Side-chain swaps in a minibinder against a CBS domain-containing protein

The target was a CBS domain-containing protein from Phaeodactylibacter.

Target sequence: MITSTVAVSDIMTRNVLFAKPGQAFAEIARLFAEMDIHHLPVTDEDGKLIGIISANDVMRGFSRRLFNSPDGSIPLDQSLTVADLMTSNPVYLTPANSIQKAAELFARHRIQCLPVVEGTKVAGIITTRDLVKHFAGI

Starting binder sequence: SQAARDALDPGETNYEQAQAIKRYKKRQRELKKEIEELLKSDKITKRERAALELSLILAKLIIESKTIAKKTARRLVLIAEKVIRIERQ

The two are predicted to dock like this:
């Protein structure tokens, strides 16, 4: 028997916090440090998806930009914004896409989180962890 | 193939990378304590406090991350050490 297709909307996270491109890096870093979230979609003023940022993007981007500071000065905490550190124009899914399609994109693009977009609006996010939880029955 | 493995040299195993990351996290925990002590001072400027607080936030992220790359963990340790050294001058 062909198993029923599980849609991304069936397992995705719907109550998503968003970041804005002009937000200060420190605010987002604090959010990641204090909450059990690892990825944030980035939206413009109209709510349109323009990027995605992760805790790893924050750590990697900050380390690259500040590690090579030639004067050894204290890093400027407000010089970096979400736009500086985010992945722009991310690959995305629709709510009706299958979780098999999600897995293919995770593998092909070597990414851990995909925004789910309906029209111009972010409907949610789905992660490799969500897929693992689904197949593990958690 | 062997050619693909040679392209991935320097020969470090996943176990060795994990052990290095564990050592950097241990170092970051030590640095976190030093940052917390420096933050108790009322003699630091607003800019110095902001830099220490940012380093503290990054320390928390590094320590708790299950997916941090070795190079990133190392760099963030070195940044924290630099921040502490400047504040102790």
């Amino acid at each position: 028997m062909i198993t029923s297709t599980v849609a991304v909307s069936d397992i995705m996270t719907r109550n998503v916090l968003f970041a804005k491109p002009g937000q200060a890096f420190a605010e987002i870093a604090r959010l990641f440090a204090e909450m059990d979230i690892h990825h944030l979609p980035v939206t413009d003023e109209d709510g349109k998806l323009i990027g995605i940022i992760s805790a790893n993007d924050v750590m990697r981007g900050f380390s690259r930009r500040l590690f090579n500071s030639p004067d050894g000065s204290i890093p400027l905490d407000q010089s970096l914004t979400v736009a500086d550190l985010m992945t722009s124009n991310p690959v995305y899914l629709t709510p009706a896409n299958s979780i098999q399609k999600a897995a293919e994109l995770f593998a092909r693009h070597r990414i851990q989180c995909l925004p789910v977009v309906e029209g111009t609006k972010v409907a949610g996010i789905i992660t490799t962890r969500d897929l693992v939880k689904h197949f593990a029955g958690i | 193939s062997q050619a693909a493995r040679d392209a991935l040299d320097p020969g470090e195993t996943n176990y060795e990378q994990a052990q290095a990351i564990k050592r950097y996290k241990k170092r970051q925990r030590e640095l976190k304590k030093e940052i917390e002590e420096l933050l108790k001072s009322d003699k630091i400027t607003k800019r110095e406090r902001a830099a220490l607080e940012l380093s503290l936030i990054l320390a928390k992220l590094i320590i708790e991350s299950k997916t941090i790359a070795k190079k990133t963990a190392r760099r963030l340790v070195l940044i924290a050490e630099k921040v502490i050294r400047i504040e102790r001058q």

All structures and outcomes here were predicted by a computational model, and none was tested by experiment.

Round 1. The binder's Leu58, in helix 3, rested against target Phe62 and was swapped Leu58→Met. Computed binding went up sharply, and the variant became the running best. Met58 kept Phe62 and also reached target Phe25 and Met59, while binder Ile79 gained contact with Phe62. The longer, flexible side chain probably filled this hydrophobic hollow more completely.

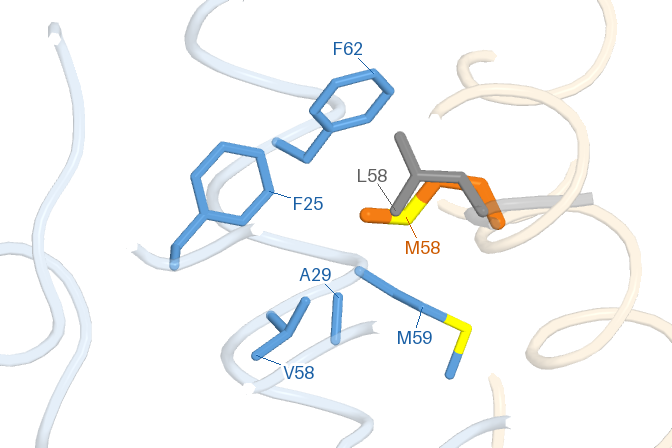
Leu58→Met, with the old side chain in gray, the new one in orange, and target Phe25, Met59, Phe62 and their neighbors in blue. The close-ups each come from a single predicted structure, whose polar contacts are dashed; some don't hold up in repeat predictions, and the text doesn't count them.

Round 2. Arg75→Ile replaced a helix 4 residue that lay against target Ser63 and Phe67, near the like charge of target Arg64. The variant was expected to be a much weaker binder and was dropped. Ile75 still touched Ser63 and Phe67, but binder Leu78 lost its contact with Phe67. A nonpolar, β-branched residue may have suited this helical site poorly, outweighing any relief of charge repulsion.

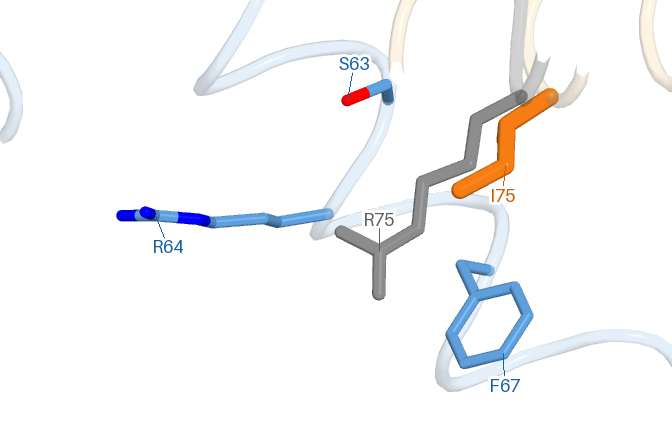
Arg75→Ile beside target Ser63, Arg64 and Phe67.

Round 3. In helix 1, Ala3→Tyr enlarged a residue that only grazed target Arg110. The swap was predicted to be neutral and was not kept. The ring met target His109 and Ile111, and binder Leu61 picked up target Ala29. Extra contact outside the main hydrophobic patch apparently added little.

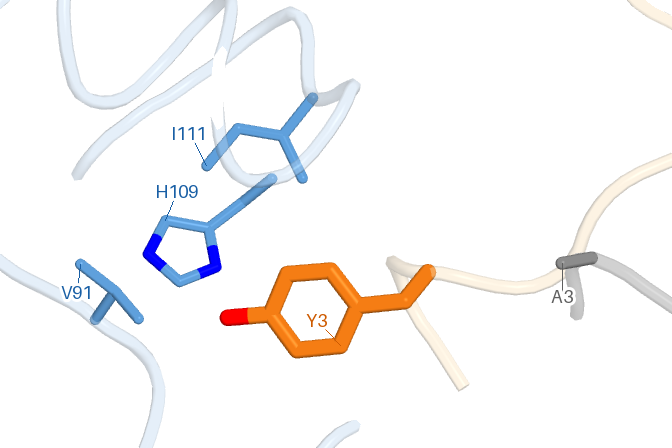
Ala3→Tyr near target Val91, His109 and Ile111, with the old binder laid onto the new pose.

Round 4. Met58→Phe and Glu87→Val came together. Binder Met58 had touched target Phe25, Met59 and Phe62, while Glu87, in helix 4, had no consistent partner. The pair was expected to hurt and was set aside. The pose shifted, and Phe58 traded Phe25 for target Val58. Binder Lys60 lost target Ala33 and binder Leu61 lost target Phe32 and Met59, although binder Arg47 and Lys82 found new partners. The rigid ring may have displaced helix 3, but this round alone could not separate the swaps.

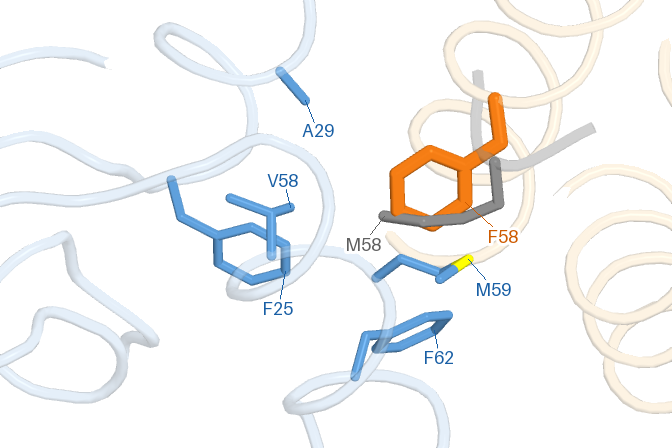
Met58→Phe among target Phe25, Val58, Met59 and Phe62.

Round 5. Leu76→Met altered a helix 4 residue seated on target Met59, Phe62 and Ser63. Computed binding went down, so leucine stayed. Met76 held Phe62 and Ser63, but both it and binder Ile68 lost Met59, even as binder Leu61 gained target Ala29. Leucine's branched tip likely fitted better around Met59.

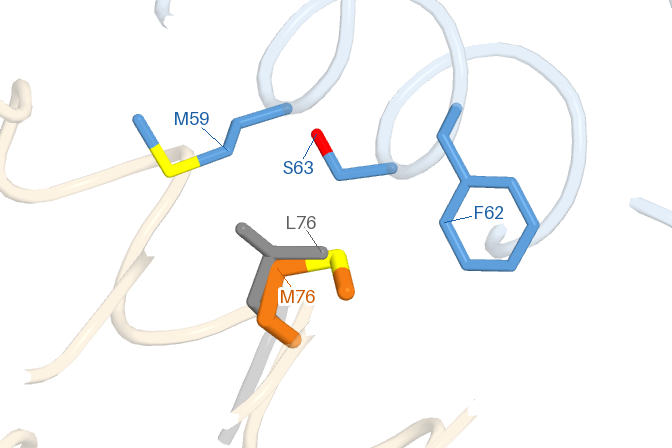
Leu76→Met against target Met59, Phe62 and Ser63.

Round 6. Binder Leu61, in helix 3, nestled against target Phe32, Ala33 and Met59, and the swap was Leu61→Phe. It was predicted to be strongly deleterious and was discarded. The binder could no longer be placed reliably, so no new contacts could be read. The site was probably too tight for an aromatic ring.

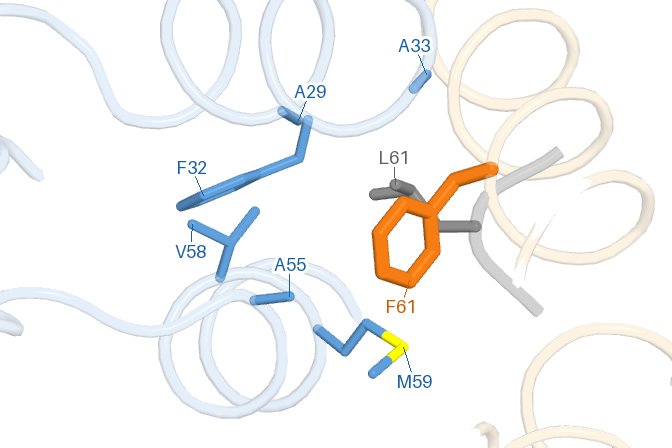
Leu61→Phe with target Ala29, Phe32, Ala33 and Met59.

Round 7. Ile57→Met was paired with Thr67→His. Ile57, in helix 3, had lain on target Ala29 and Arg30, and Thr67, in a binder loop, had hydrogen-bonded to target Asn56. The result was expected to be a weaker binder and was not carried forward. Met57 kept Arg30 but exchanged Ala29 for target Ala33. His67 made a backbone hydrogen bond with Asn56 and both touched and hydrogen-bonded to target Gln112, while binder Lys82 lost target Gly72. The added polar contact seemingly did not make up for the altered packing, though neither swap could be blamed alone.

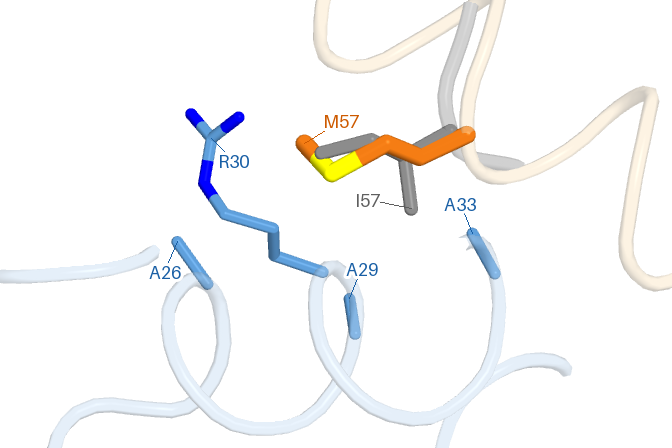
Ile57→Met near target Ala26, Ala29, Arg30 and Ala33.

Round 8. Arg75→Met removed the charge from the binder residue lying on target Ser63 and Phe67, close to Arg64. This was expected to hurt, and arginine was retained. Met75 touched the same Ser63 and Phe67, so the contacts did not explain the loss. The position may be exposed enough to favor a polar tip.

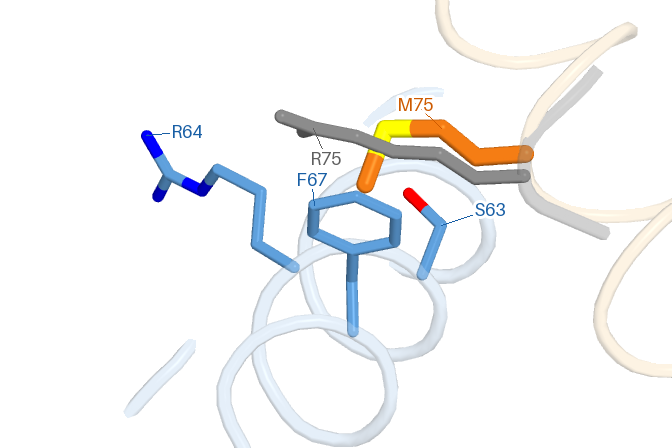
Arg75→Met alongside target Ser63, Arg64 and Phe67.

Round 9. Arg75→Glu reversed the charge at that same site by target Ser63, Arg64 and Phe67. Computed binding held about level, and the running best stood. Glu75 hydrogen-bonded to Ser63 and leaned on Phe67, without forming a salt bridge to Arg64. Taken with isoleucine and methionine, this suggested that polarity mattered more here than the sign of the charge.

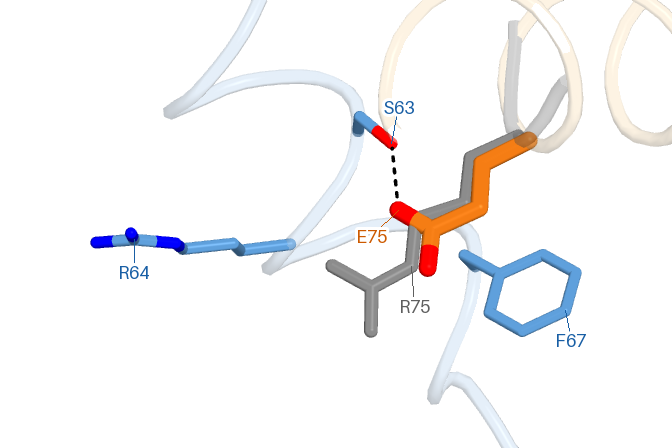
Arg75→Glu with target Ser63, Arg64 and Phe67.

Round 10. Near the end of helix 4, Ile86→Met changed a residue that just brushed target Gly72. The swap was predicted to be neutral and was left behind. Met86 skimmed target Gly72 and Ser73, and binder Lys60 lost target Ala33. Neither side chain seemed buried enough against this loop to make a difference.

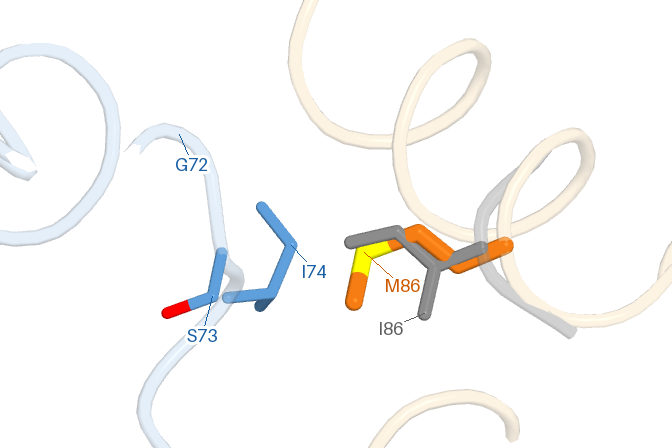
Ile86→Met by target Gly72, Ser73 and Ile74.

Round 11. Leu61→Tyr put a hydroxyl-bearing ring where the binder's leucine met target Phe32, Ala33 and Met59. Computed binding went down steeply, and the swap was rejected. No dependable pose emerged. As with phenylalanine, bulk was the likely problem, perhaps worsened by burying a polar group.

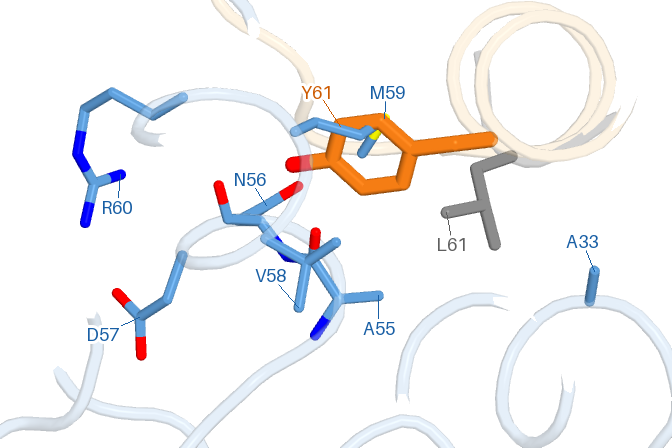
Leu61→Tyr laid onto the earlier design's pose, near target Ala33, Ala55, Val58 and Met59.

Round 12. Leu61→Glu brought a charge to the same site among target Phe32, Ala33 and Met59. A far weaker binder was expected, so Leu61 remained. Again the binder's placement was uncertain. Glutamate is not bulky, so the cost of stripping water from a carboxylate was the more plausible cause. The site appeared to need both modest size and nonpolar character.

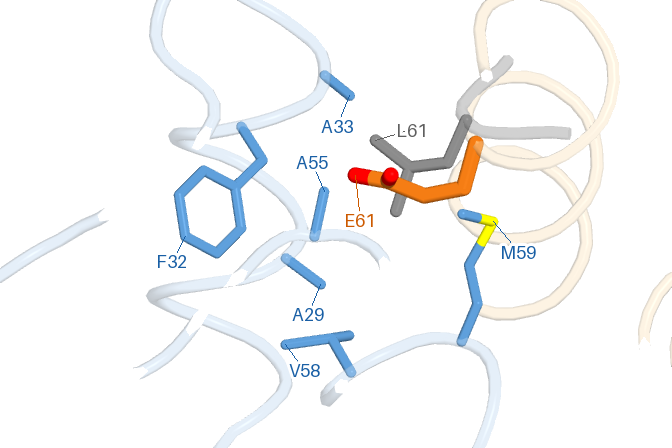
Leu61→Glu laid onto the earlier design's pose, near target Phe32, Ala33 and Met59.

Round 13. Arg5→Asp and Ile62→Val were made together. Arg5, in helix 1, had pressed against the like-charged target Arg60, and Ile62, in helix 3, had lightly touched target Met59. The pair was predicted to be beneficial, and both swaps entered the running best. Asp5 formed salt bridges with target Arg60 and Arg64, Val62 still only brushed Met59, and binder Leu61 gained target Ala29. Turning repulsion into attraction was a plausible explanation, but neither swap was tried alone, so the gain belonged to the pair.

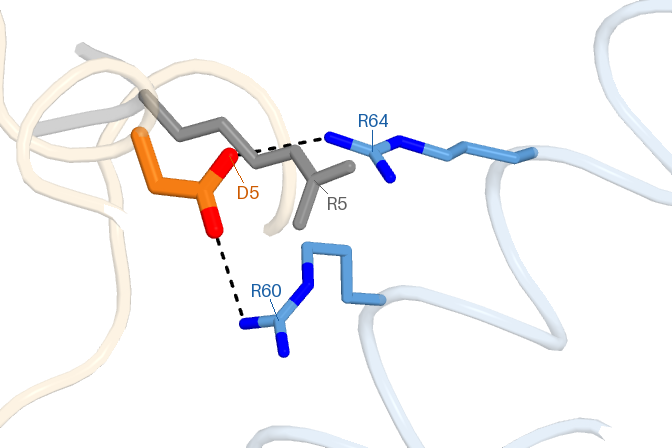
Arg5→Asp facing target Arg60 and Arg64.

Round 14. Met58→Phe was tried by itself, replacing the binder methionine that contacted target Phe25, Met59 and Phe62. It was predicted to be deleterious, and methionine was kept. Phe58 retained those partners and added target Val58, yet binder Lys60 lost target Ala33, as in round 4. The stiff ring probably touched more of the hollow at the expense of the helix's overall fit.

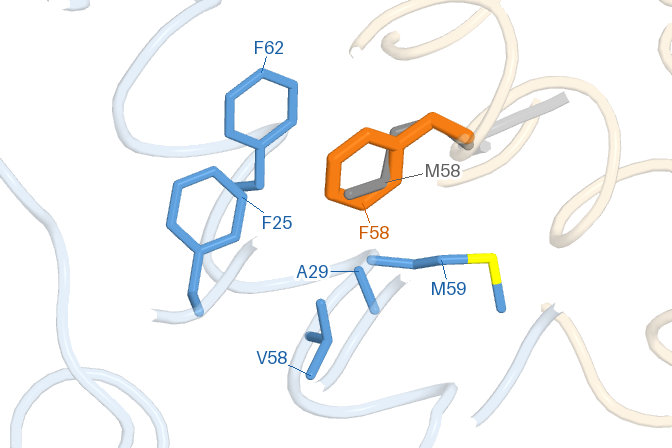
Met58→Phe surrounded by target Phe25, Ala29, Val58, Met59 and Phe62.

Round 15. Binder Val83, in helix 4, sat against target Ile74 before the swap Val83→Glu. The change was expected neither to help nor to hurt and was not adopted. Glu83 still touched Ile74, perhaps through its methylene groups while the charge stayed in water.

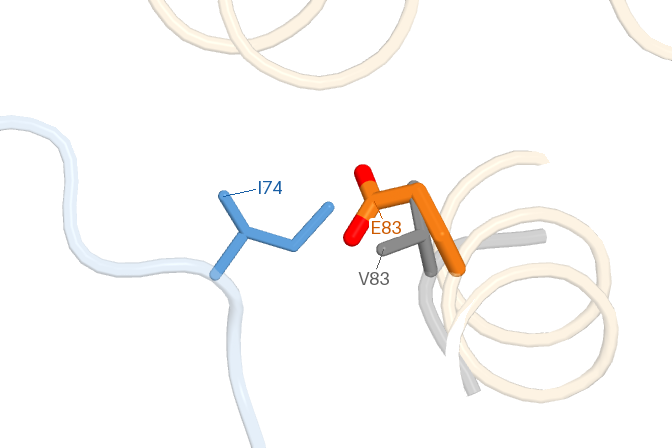
Val83→Glu next to target Ile74.

Round 16. Glu87→Val was made alone, at the helix 4 position that had no lasting contact with the target. This variant was expected to be a stronger binder and became the running best. Val87 only grazed target Ile74, but contacts formed between binder Glu48 and that Ile74, binder Leu54 and target Ala26, and binder Ile79 and target Phe67. Binder Leu61 lost target Ala29, and binder Lys82 lost target Gly72. Removing a charge near the target's loop may have let the helices settle more snugly. In round 4, Phe58 had possibly masked this benefit.

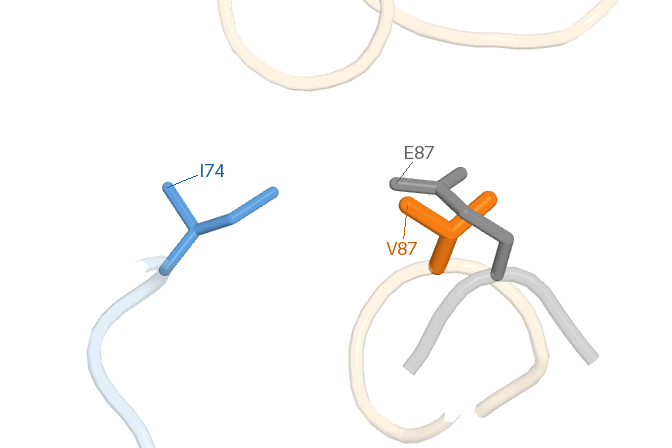
Glu87→Val near target Ile74.

Round 17. Ser1→Arg changed the binder's first residue, which made glancing contact with target Arg64. Computed binding was essentially unchanged, and serine stayed. Arg1 merely brushed target Thr87, as might be expected of a mobile chain end.

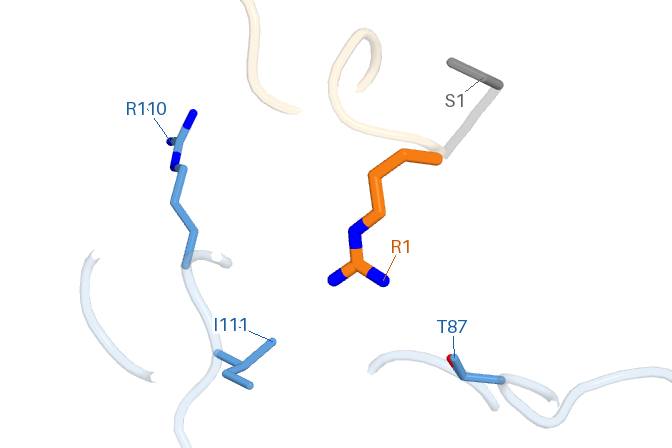
Ser1→Arg near target Thr87, Arg110 and Ile111, with the old binder laid onto the new pose.

Round 18. Gln2→Met replaced a helix 1 residue that scarcely reached target Arg60. The swap was predicted to be neutral and was not kept. Met2 found no stable partner, so the position probably contributed little either way.

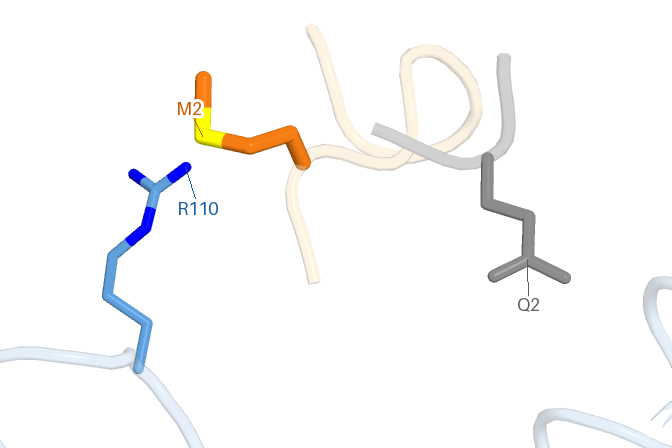
Gln2→Met and target Arg110, with the old binder laid onto the new pose.

Round 19. Asp6→Glu lengthened a helix 1 side chain that had no regular target contact. The variant was expected to bind about as well, leaving the running best in place. Glu6 formed a salt bridge with target Arg110. An exposed ion pair often gains little more than it costs in hydration and flexibility, which may have been the case here.

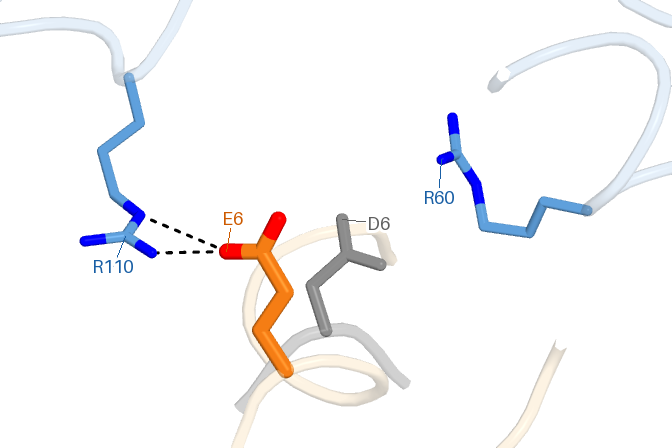
Asp6→Glu with target Arg60 and Arg110.

The best design overall came from round 16 and carried Arg5→Asp, Leu58→Met, Ile62→Val and Glu87→Val. It was expected to be a much stronger binder than the starting design, and its interface was predicted with confidence.

Final binder sequence: SQAADDALDPGETNYEQAQAIKRYKKRQRELKKEIEELLKSDKITKRERAALELSLIMAKLVIESKTIAKKTARRLVLIAEKVIRIVRQ

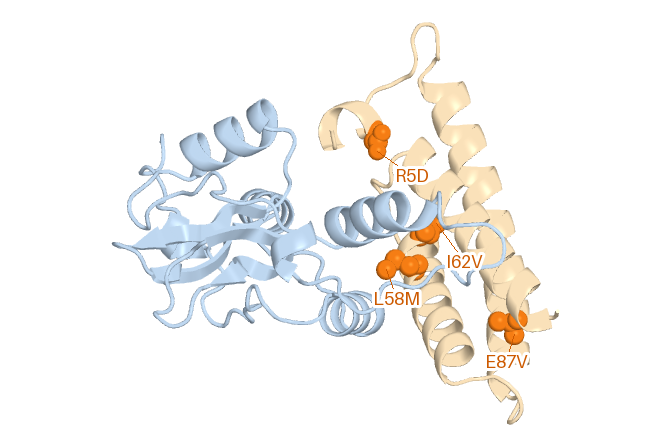
The whole final complex, with the target in pale blue, the binder in pale orange and the side chains that differ from the start as orange spheres.

The predictions favored a binder whose helices 3 and 4 covered the target's hydrophobic patch of Phe25, Phe32, Met59, Phe62 and Phe67. Binder Leu54, Met58, Leu61, Leu76 and Ile79 formed the center of that interface, with Thr67 and Lys82 making polar contacts at its edges. Shape mattered at each central site tested: flexible methionine was favored over leucine or phenylalanine at 58, leucine over methionine at 76, and leucine by a wide margin over aromatic rings or glutamate at 61.

Around that center, the predictions favored a charged residue of either sign at binder position 75 and valine over glutamate at 87. They also favored aspartate at 5, near target Arg60 and Arg64, though it was tested only together with binder Val62. Swaps at binder positions 1, 2, 3, 6, 83 and 86 made little computed difference, even when they added contacts. The choices predicted to hurt, and so to be avoided, were chiefly rings at 58 or 61, a buried acid at 61, methionine at 76 and nonpolar side chains at 75.